The target is a DUF4352 domain-containing protein from Planococcaceae, and the sequence shown may be just one domain of it.

Target sequence: MIKKWFAAGTIGAALTLSACGSDTTEVNEEQDTTASESVEETEEEVGEAEEEPAEEQAAEEETEESEAGKRSNPVAVGETKVVDITIFDNESNSYEGKAEITVNSVTRGEEAWEEIQSTNEFNEEPAEGHEYLMADVTATLVEAETEDYAWYVDAMNFSFIGSDGSPYDWTSVVVEPELNGEVYEGGTLDGKVVNMVKQDDPILLVFEDGNWDNVFFSTEE

Starting binder, a 67-residue minibinder: MSKKKKRIKFLKKRFSFYYEDFRNAYEKFLKSIGDSKDSEKYEKKLVYLETKRRRLLRIMKRLKRFQ

Computed backbone of the complex, before any changes:
């Protein structure tokens, strides 16, 4: 199975196409159907990466489970949260949908490293004073305005937020199964989301929904 | 900013991360060719590289749709 994915020309093609991430629009098979070429001008006017996290939450101590998902009341491990998502077609039209997200379990520290190392010997040891945190996530697309196009979801839909409220930089690691795929309405994707974090730092997993609002998940069982 | 513009900006950022990750993995793989005769270890190196390549290609495909 794995050997079939490995056409040597594919690696060369990927390297050649790497420049398209800069600003090039050469060689694309769908340029007539995309509206992106007409909107490439001003994409850099807001720093929306951390625009809407916390508010001055004074004393919200009692919340129902259906309202979980804020930093002060994150979704518990094992609990499912319905989130809004956006699906795009081949012409950059958007469709709304709803997905169910569950953090099924969390492994961290030496146990996580043993699994990560056993998955692939090229994975690197955690940096000094750090450890891996690995979450098993299930995502199900339960409602969508289209049956014909898939929702794309991967580990970069999640951020790792430390106890100081700051996000960790993304850590490159190979895990199996990784959270990475496309699902049509009714489909389910299971996979791991992993990052290197400071040892013993309490972590929240943050999903950015289709409206760019943050949904917070606990990693402590 | 529209949902489409925000999505494109996010995908470009994601592409940049995956592109660098793939390049690093590819260089590590090239340096490791010929230094291992263990077939299982060689296969794990290939899986490492293919995982990075698959992720990158998926992002590139989506970026092409929005251009």
């Amino acid at each position: 199975m794995i050997k079939k994915w490995f056409a040597a020309g594919t690696i060369g093609a990927a390297l050649t196409l790497s420049a398209c991430g800069s600003d090039t629009t050469e060689v694309n098979e769908e340029q007539d159907t995309t509206a992106s070429e007409s909107v490439e001008e001003t994409e850099e006017e807001v720093g929306e990466a951390e625009e809407e996290p916390a508010e001055e939450q004074a004393a919200e101590e009692e919340t129902e489970e259906s309202e979980a998902g804020k930093r002060s009341n994150p979704v518990a491990v094992g609990e499912t949260k319905v989130v809004d998502i956006t699906i795009f077609d081949n012409e950059s039209n958007s469709y709304e949908g709803k997905a169910e997200i569950t953090v099924n379990s969390v492994t961290r520290g030496e146990e996580a490293w043993e699994e990560i190392q056993s998955t692939n010997e090229f994975n690197e040891e955690p940096a000094e004073g750090h450890e891996y945190l690995m979450a098993d996530v299930t995502a199900t697309l339960v409602e969508a305005e289209t049956e014909d196009y898939a929702w794309y979801v991967d580990a970069m839909n999640f951020s790792f937020i430390g106890s100081d409220g700051s996000p960790y930089d993304w850590t490159s690691v190979v895990v199996e199964p990784e959270l990475n795929g496309e699902v049509y309405e009714g489909g389910t994707l299971d996979g791991k989301v992993v990052n290197m974090v400071k040892q013993d730092d309490p972590i929240l997993l943050v999903f950015e929904d289709g409206n760019w609002d943050n949904v917070f998940f606990s990693t402590e069982e | 900013m529209s949902k489409k513009k925000k999505r494109i900006k996010f995908l470009k950022k994601r592409f940049s991360f995956y592109y660098e990750d793939f390049r690093n993995a590819y260089e590590k793989f090239l340096k490791s060719i010929g230094d291992s005769k263990d077939s299982e270890k060689y296969e794990k190196k290939l899986v490492y590289l293919e995982t990075k390549r698959r992720r990158l290609l998926r992002i590139m495909k989506r970026l092409k749709r929005f251009q």

The site is mostly strands and loops, with acidic residues such as the target's E121, E182 and D209 lying among aromatic ones such as F88, F122 and Y152. All structures and outcomes here are computed predictions, not laboratory measurements. Each trial mutates the reference, meaning the best binder so far, and is compared with it.

Problem: In trial 1, would R54L, in helix 2, hurt the binder's grip on the target?

Solution: No, predicted binding improves greatly, and the variant becomes the reference. The starting design cannot be placed reliably on the target, whereas this one can. L54 makes no lasting target contact, so contacts do not explain the gain. Leucine may help indirectly, by steadying the helix or thinning a cluster of positive charges.

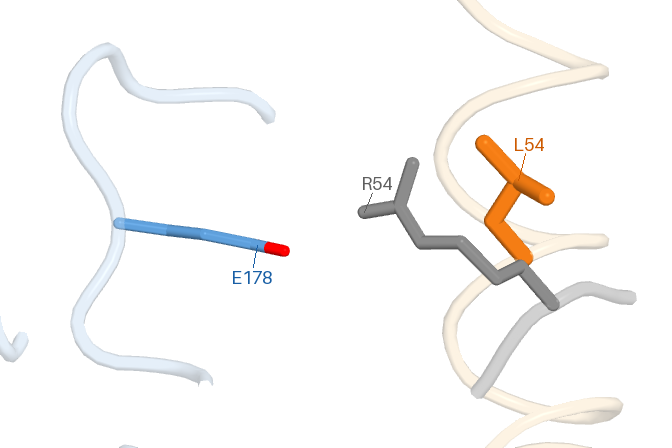
R54L near the target's E178, with the old side chain in gray, the new one in orange and target residues in blue. The close-ups each come from a single predicted structure, whose polar contacts are dashed; the text goes by what most predictions agree on, which may be fewer bonds.

Problem: Only variants that improve predicted binding are worth keeping. Does trial 2, R65K near the end of helix 2, qualify?

Solution: It doesn't; predicted binding falls sharply. R65 hydrogen-bonds to the target's F88 backbone and, through its own backbone, to the target's S92. With K65, no reliable pose emerges. Lysine keeps the charge but is shorter and has fewer hydrogen-bond donors, though whether that causes the loss in this reference is unclear.

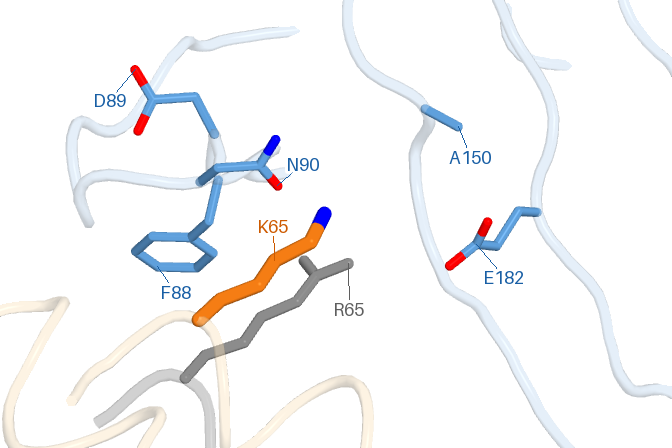
R65K with the target's F88, D89, N90 and E182.

Problem: Does trial 3, R7Y in helix 1, sacrifice binding strength?

Solution: Yes, a great deal of predicted strength is lost. R7 lies against the target's F88, hydrogen-bonds to the backbone of T86 and D209, and forms a salt bridge with D209. The tyrosine variant finds no dependable placement. A neutral ring cannot supply the salt bridge, and this reference may have too little support elsewhere to compensate.

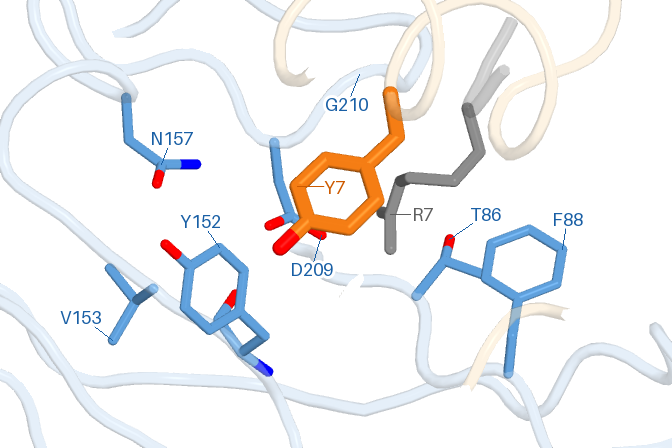
R7Y laid onto the reference pose, with the target's T86, F88 and D209.

Problem: In trial 4, is binding preserved, improved or reduced following R7I?

Solution: It is predicted to be greatly reduced. I7 touches the target's F88 and G210 but makes none of arginine's polar bonds. The pose shifts: the binder's R65 gains contact with the target's F88 and D89, while its K4, F10 and K44 lose their links to the target's S92, N157 and N120, respectively. Nonpolar contact at position 7 seems insufficient in this reference.

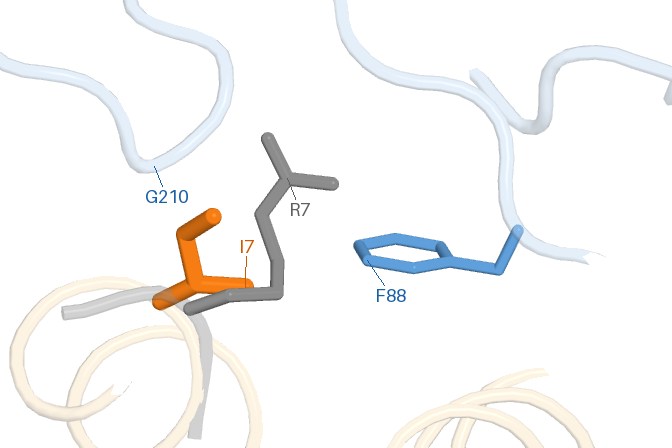
R7I with the target's F88 and G210, the old binder laid onto the new pose.

Problem: In trial 5, would D21I, in helix 1, loosen the binder's hold?

Solution: Yes, modelled binding weakens severely. D21 rests against the target's S172 and hydrogen-bonds to it, while the variant has no trustworthy pose. Isoleucine's side chain cannot accept a hydrogen bond, so the likely cost is leaving this polar spot without a partner.

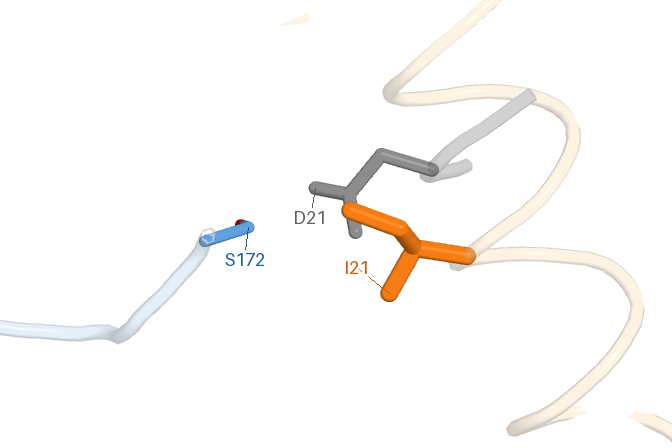
D21I laid onto the reference pose, beside the target's S172.

Problem: Does trial 6, K3R at the start of helix 1, earn a place by improving binding?

Solution: It doesn't; expected binding drops steeply. The binder's K3 forms a salt bridge with the target's E96, and with R3 the binder can no longer be positioned with confidence. The charge is unchanged, so the bulkier tip may fit poorly, but the contacts do not settle the cause.

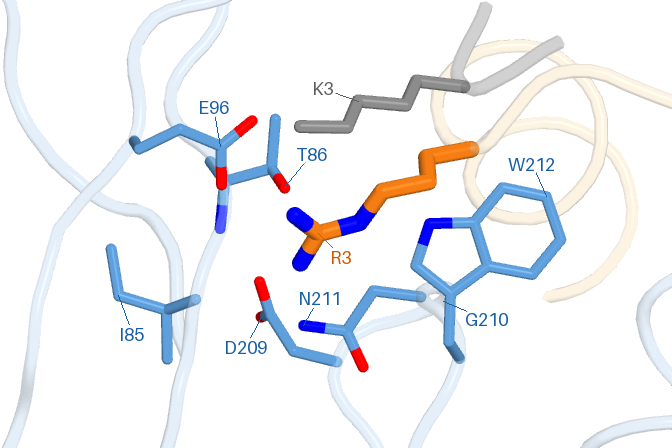
K3R laid onto the reference pose, with the target's T86, E96, N211 and W212.

Problem: Does trial 7, combining K41R, K44A and R62E in helix 2, give up binding strength?

Solution: No, predicted strength improves, and all three mutations enter the reference. K41 only grazes the target's E121 and F122, whereas R41 lies against both and forms a salt bridge with E121. A44 keeps the backbone hydrogen bond to the target's N120 and the contact with F122, so neither needs lysine's long side chain.

E62 still touches the target's Y152, but replaces a salt bridge to E182 with a nearby like charge. The pose shifts, and the binder's R65 loses its bond to the target's F88 backbone. The new bridge may outweigh these costs, but no single mutation can be credited.

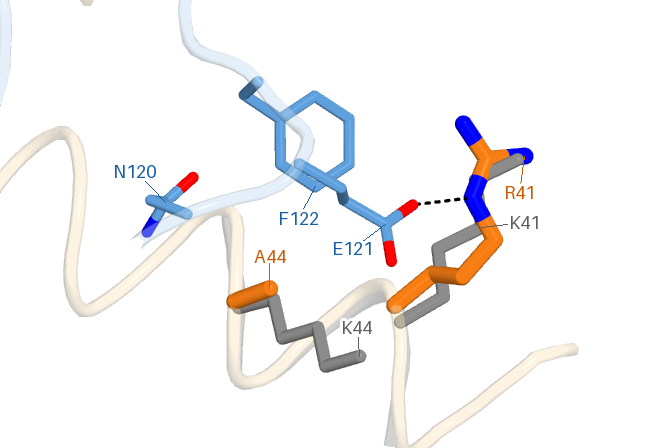
K44A and K41R with the target's N120, E121 and F122, the old binder laid onto the new pose.

Problem: In trial 8, is binding preserved, improved or reduced after K45L in helix 2?

Solution: It is predicted to improve, and L45 is carried forward. Both lysine and leucine contact the target's F122, but leucine offers the ring a nonpolar surface without a charge, probably a better match. The pose also adjusts, bringing the binder's F17 against the target's T171.

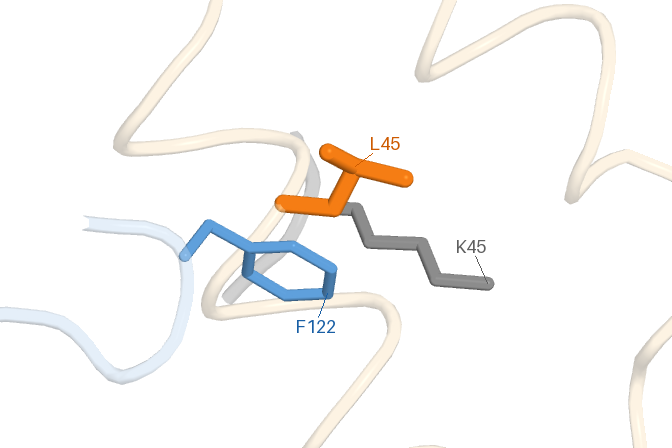
K45L beside the target's F122.

Problem: In trial 9, would K6E and R7L in helix 1, with E62N in helix 2, hurt the binder's grip?

Solution: Yes, predicted binding becomes far weaker. In the reference, K6 lies along the target's G210, N211 and W212 and hydrogen-bonds to the N211 backbone. R7 engages the target's T86, F88 and D209, and E62 touches its Y152. The variant has no reliable pose. Removing two positive charges and adding a negative one near an acidic loop is a plausible cause, but the mutations cannot be judged separately.

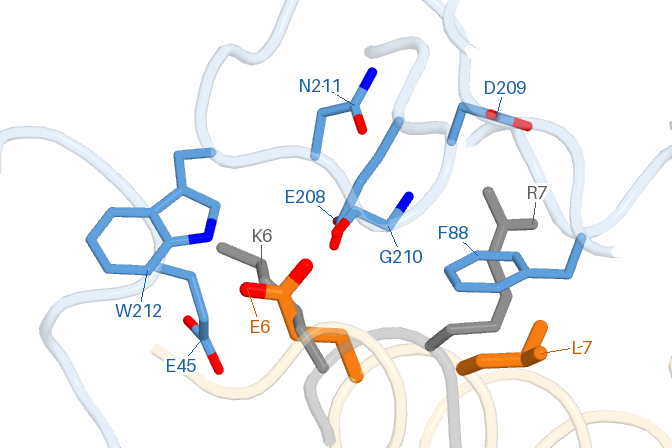
K6E and R7L laid onto the reference pose, with the target's F88 and its E208 to W212 loop.

Problem: Does trial 10, with R7H, Y26F and K28E in helix 1, qualify as an improvement?

Solution: It doesn't; predicted binding is about level, and the reference stays. H7 keeps contact with the target's F88 but loses the polar bonds to T86 and D209, and E28 gives up lysine's salt bridge with the target's E124. F26 reaches the target's F6, where Y26 has no steady partner. In the shifted pose, the binder's K3 hydrogen-bonds to the target's N211 and its K4 meets F88. These gains may offset the losses.

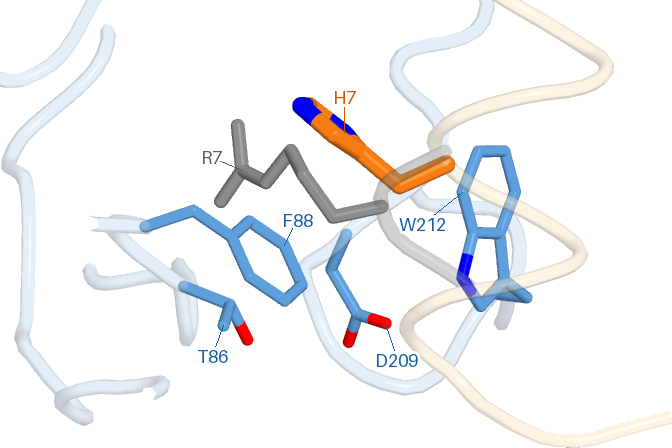
R7H with the target's T86, F88, D209 and W212.

Problem: Does trial 11, with Y19F, E20D and E27L in helix 1, sacrifice binding strength?

Solution: No, predicted strength is roughly preserved, so the reference is unchanged. The pose shifts, but none of these positions holds a steady target contact before or after, which probably explains the tolerance.

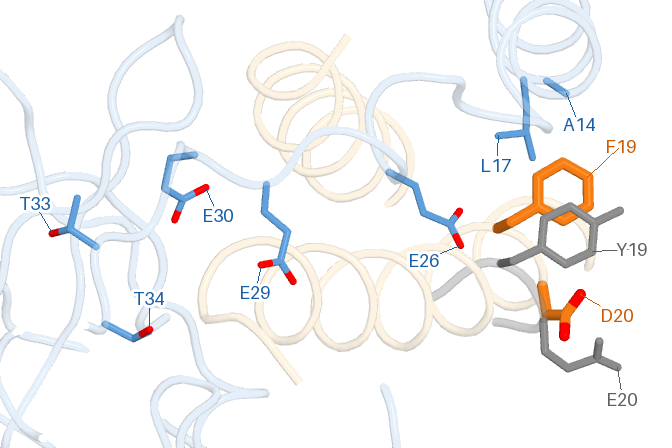
Y19F and E20D with target residues including A14, L17, E26 and E30.

Problem: In trial 12, is binding preserved, improved or reduced when R7Y is made in the current reference?

Solution: It is predicted to be preserved, and R7 stays. Y7 touches the target's F88 without arginine's bonds to T86 and D209. As the pose moves, the binder's K3 gains the target's N211 and its K4 gains F88, while its F66 leaves the target's S92. This mutation is very costly in trial 3, so the helix 2 changes adopted since then may make the binder less dependent on R7.

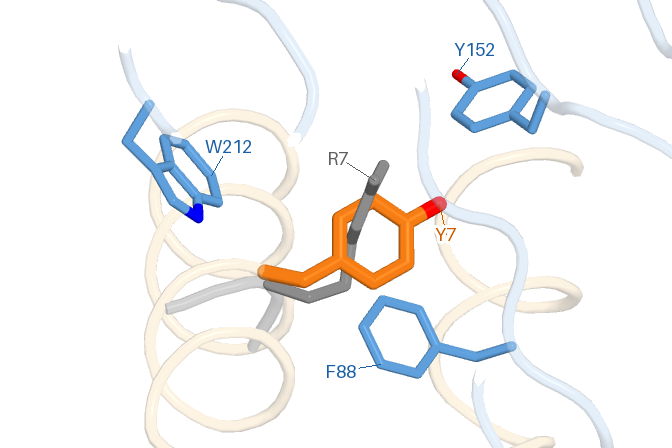
R7Y with the target's F88, Y152 and W212, the old binder laid onto the new pose.

Problem: In trial 13, would R65K weaken the current reference's hold?

Solution: No, binding is expected to hold steady, and the reference keeps R65. Here arginine hydrogen-bonds to the target's N90 and forms a salt bridge with E182. In a shifted pose, K65 instead touches N90 and hydrogen-bonds to the target's F88 backbone. The contrast with trial 2 suggests that the cost depends on the rest of the interface.

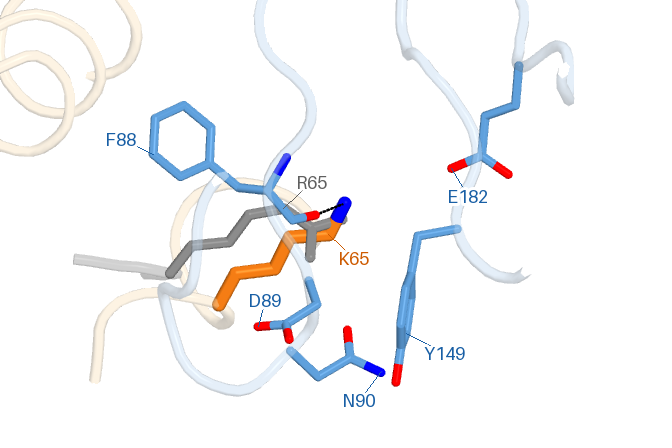
R65K with the target's F88, N90, Y149 and E182.

Problem: Does trial 14, R58M in helix 2, make the cut by improving binding?

Solution: It doesn't; modelled binding is essentially flat, so R58 remains. Both side chains lie against the target's Y152 and E182, despite a shift in pose. A long, flexible side chain seems to matter more here than charge.

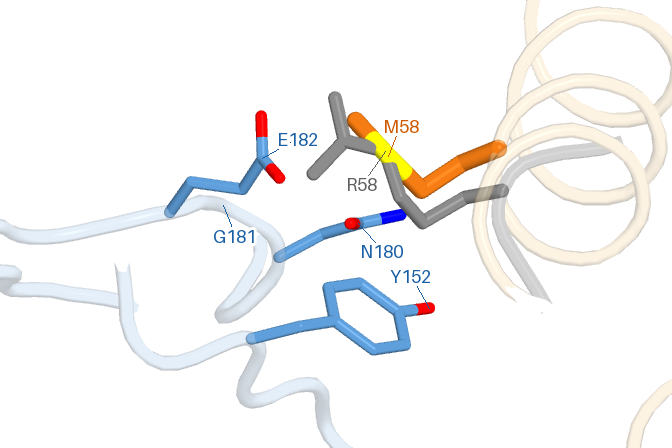
R58M with the target's Y152, N180, G181 and E182.

Problem: Does trial 15, F10M in helix 1, cost binding strength?

Solution: No, predicted strength is about the same, and F10 is retained. Its ring rests on the target's N157, E208, D209 and G210, whereas M10 has no lasting contact. The pose shifts so that the binder's K3 hydrogen-bonds to the target's T86 and touches W212, perhaps making up the difference.

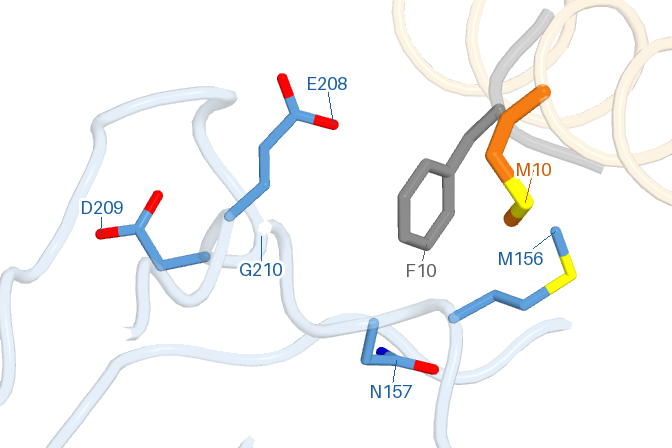
F10M with the target's N157, E208, D209 and G210.

Problem: In trial 16, is binding preserved, improved or reduced following R23E in helix 1?

Solution: It is predicted to be preserved, leaving the reference as it is. The pose moves, but neither residue contacts the target steadily, which is probably why reversing the charge matters little.

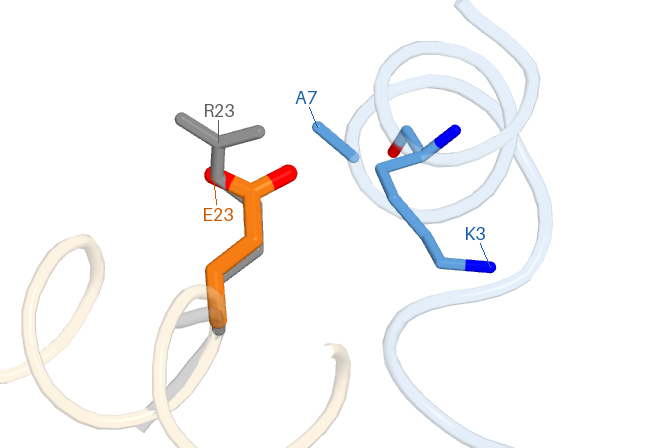
R23E with the target's K3 and A7, the old binder laid onto the new pose.

The best design overall comes from trial 8 and carries K41R, K44A, K45L, R54L and R62E. Its interface is modelled with confidence, and its predicted binding is far better than that of the start.

Final sequence: MSKKKKRIKFLKKRFSFYYEDFRNAYEKFLKSIGDSKDSERYEALLVYLETKRLRLLRIMKELKRFQ

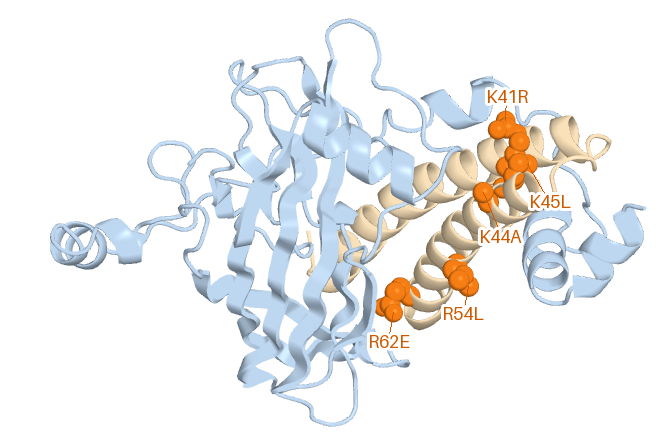
The final complex, with the target in pale blue, the binder in pale orange and side chains that differ from the start as orange spheres.

The predictions favor a binder that meets this target's acidic residues with positive charges and covers its exposed rings with nonpolar surface. On helix 1, K3, R7, R14 and K28 pair with the target's E96, D209, D154 and E124, respectively. K6 and F10 cover the loop around the target's G210, F17 and Y18 rest on its M156, and D21 supplies a hydrogen-bond acceptor for its S172.

On helix 2, R41 pairs with the target's E121, while small A44, nonpolar L45 and aromatic Y48 gather around its F122. R55 pairs with the target's E178, and K61 and R65 with its E182. Long side chains at 58 and nonpolar I59 cover the target's Y152. Leucine is favored over arginine at 54 despite making no steady contact. Several of these positions, including 14, 17, 18, 48, 55, 59 and 61, are never mutated, so their roles rest on the modelled structure alone.

The predictions argue against isoleucine at 7 or 21, arginine at 3, and removing the positive charges at 6 and 7 together. Changes at 19, 20, 23 and 27 bring no predicted gain. Positions 7 and 65 tolerate substitutions in the later reference that the earlier one does not, so each mutation is best judged in the design that will carry it.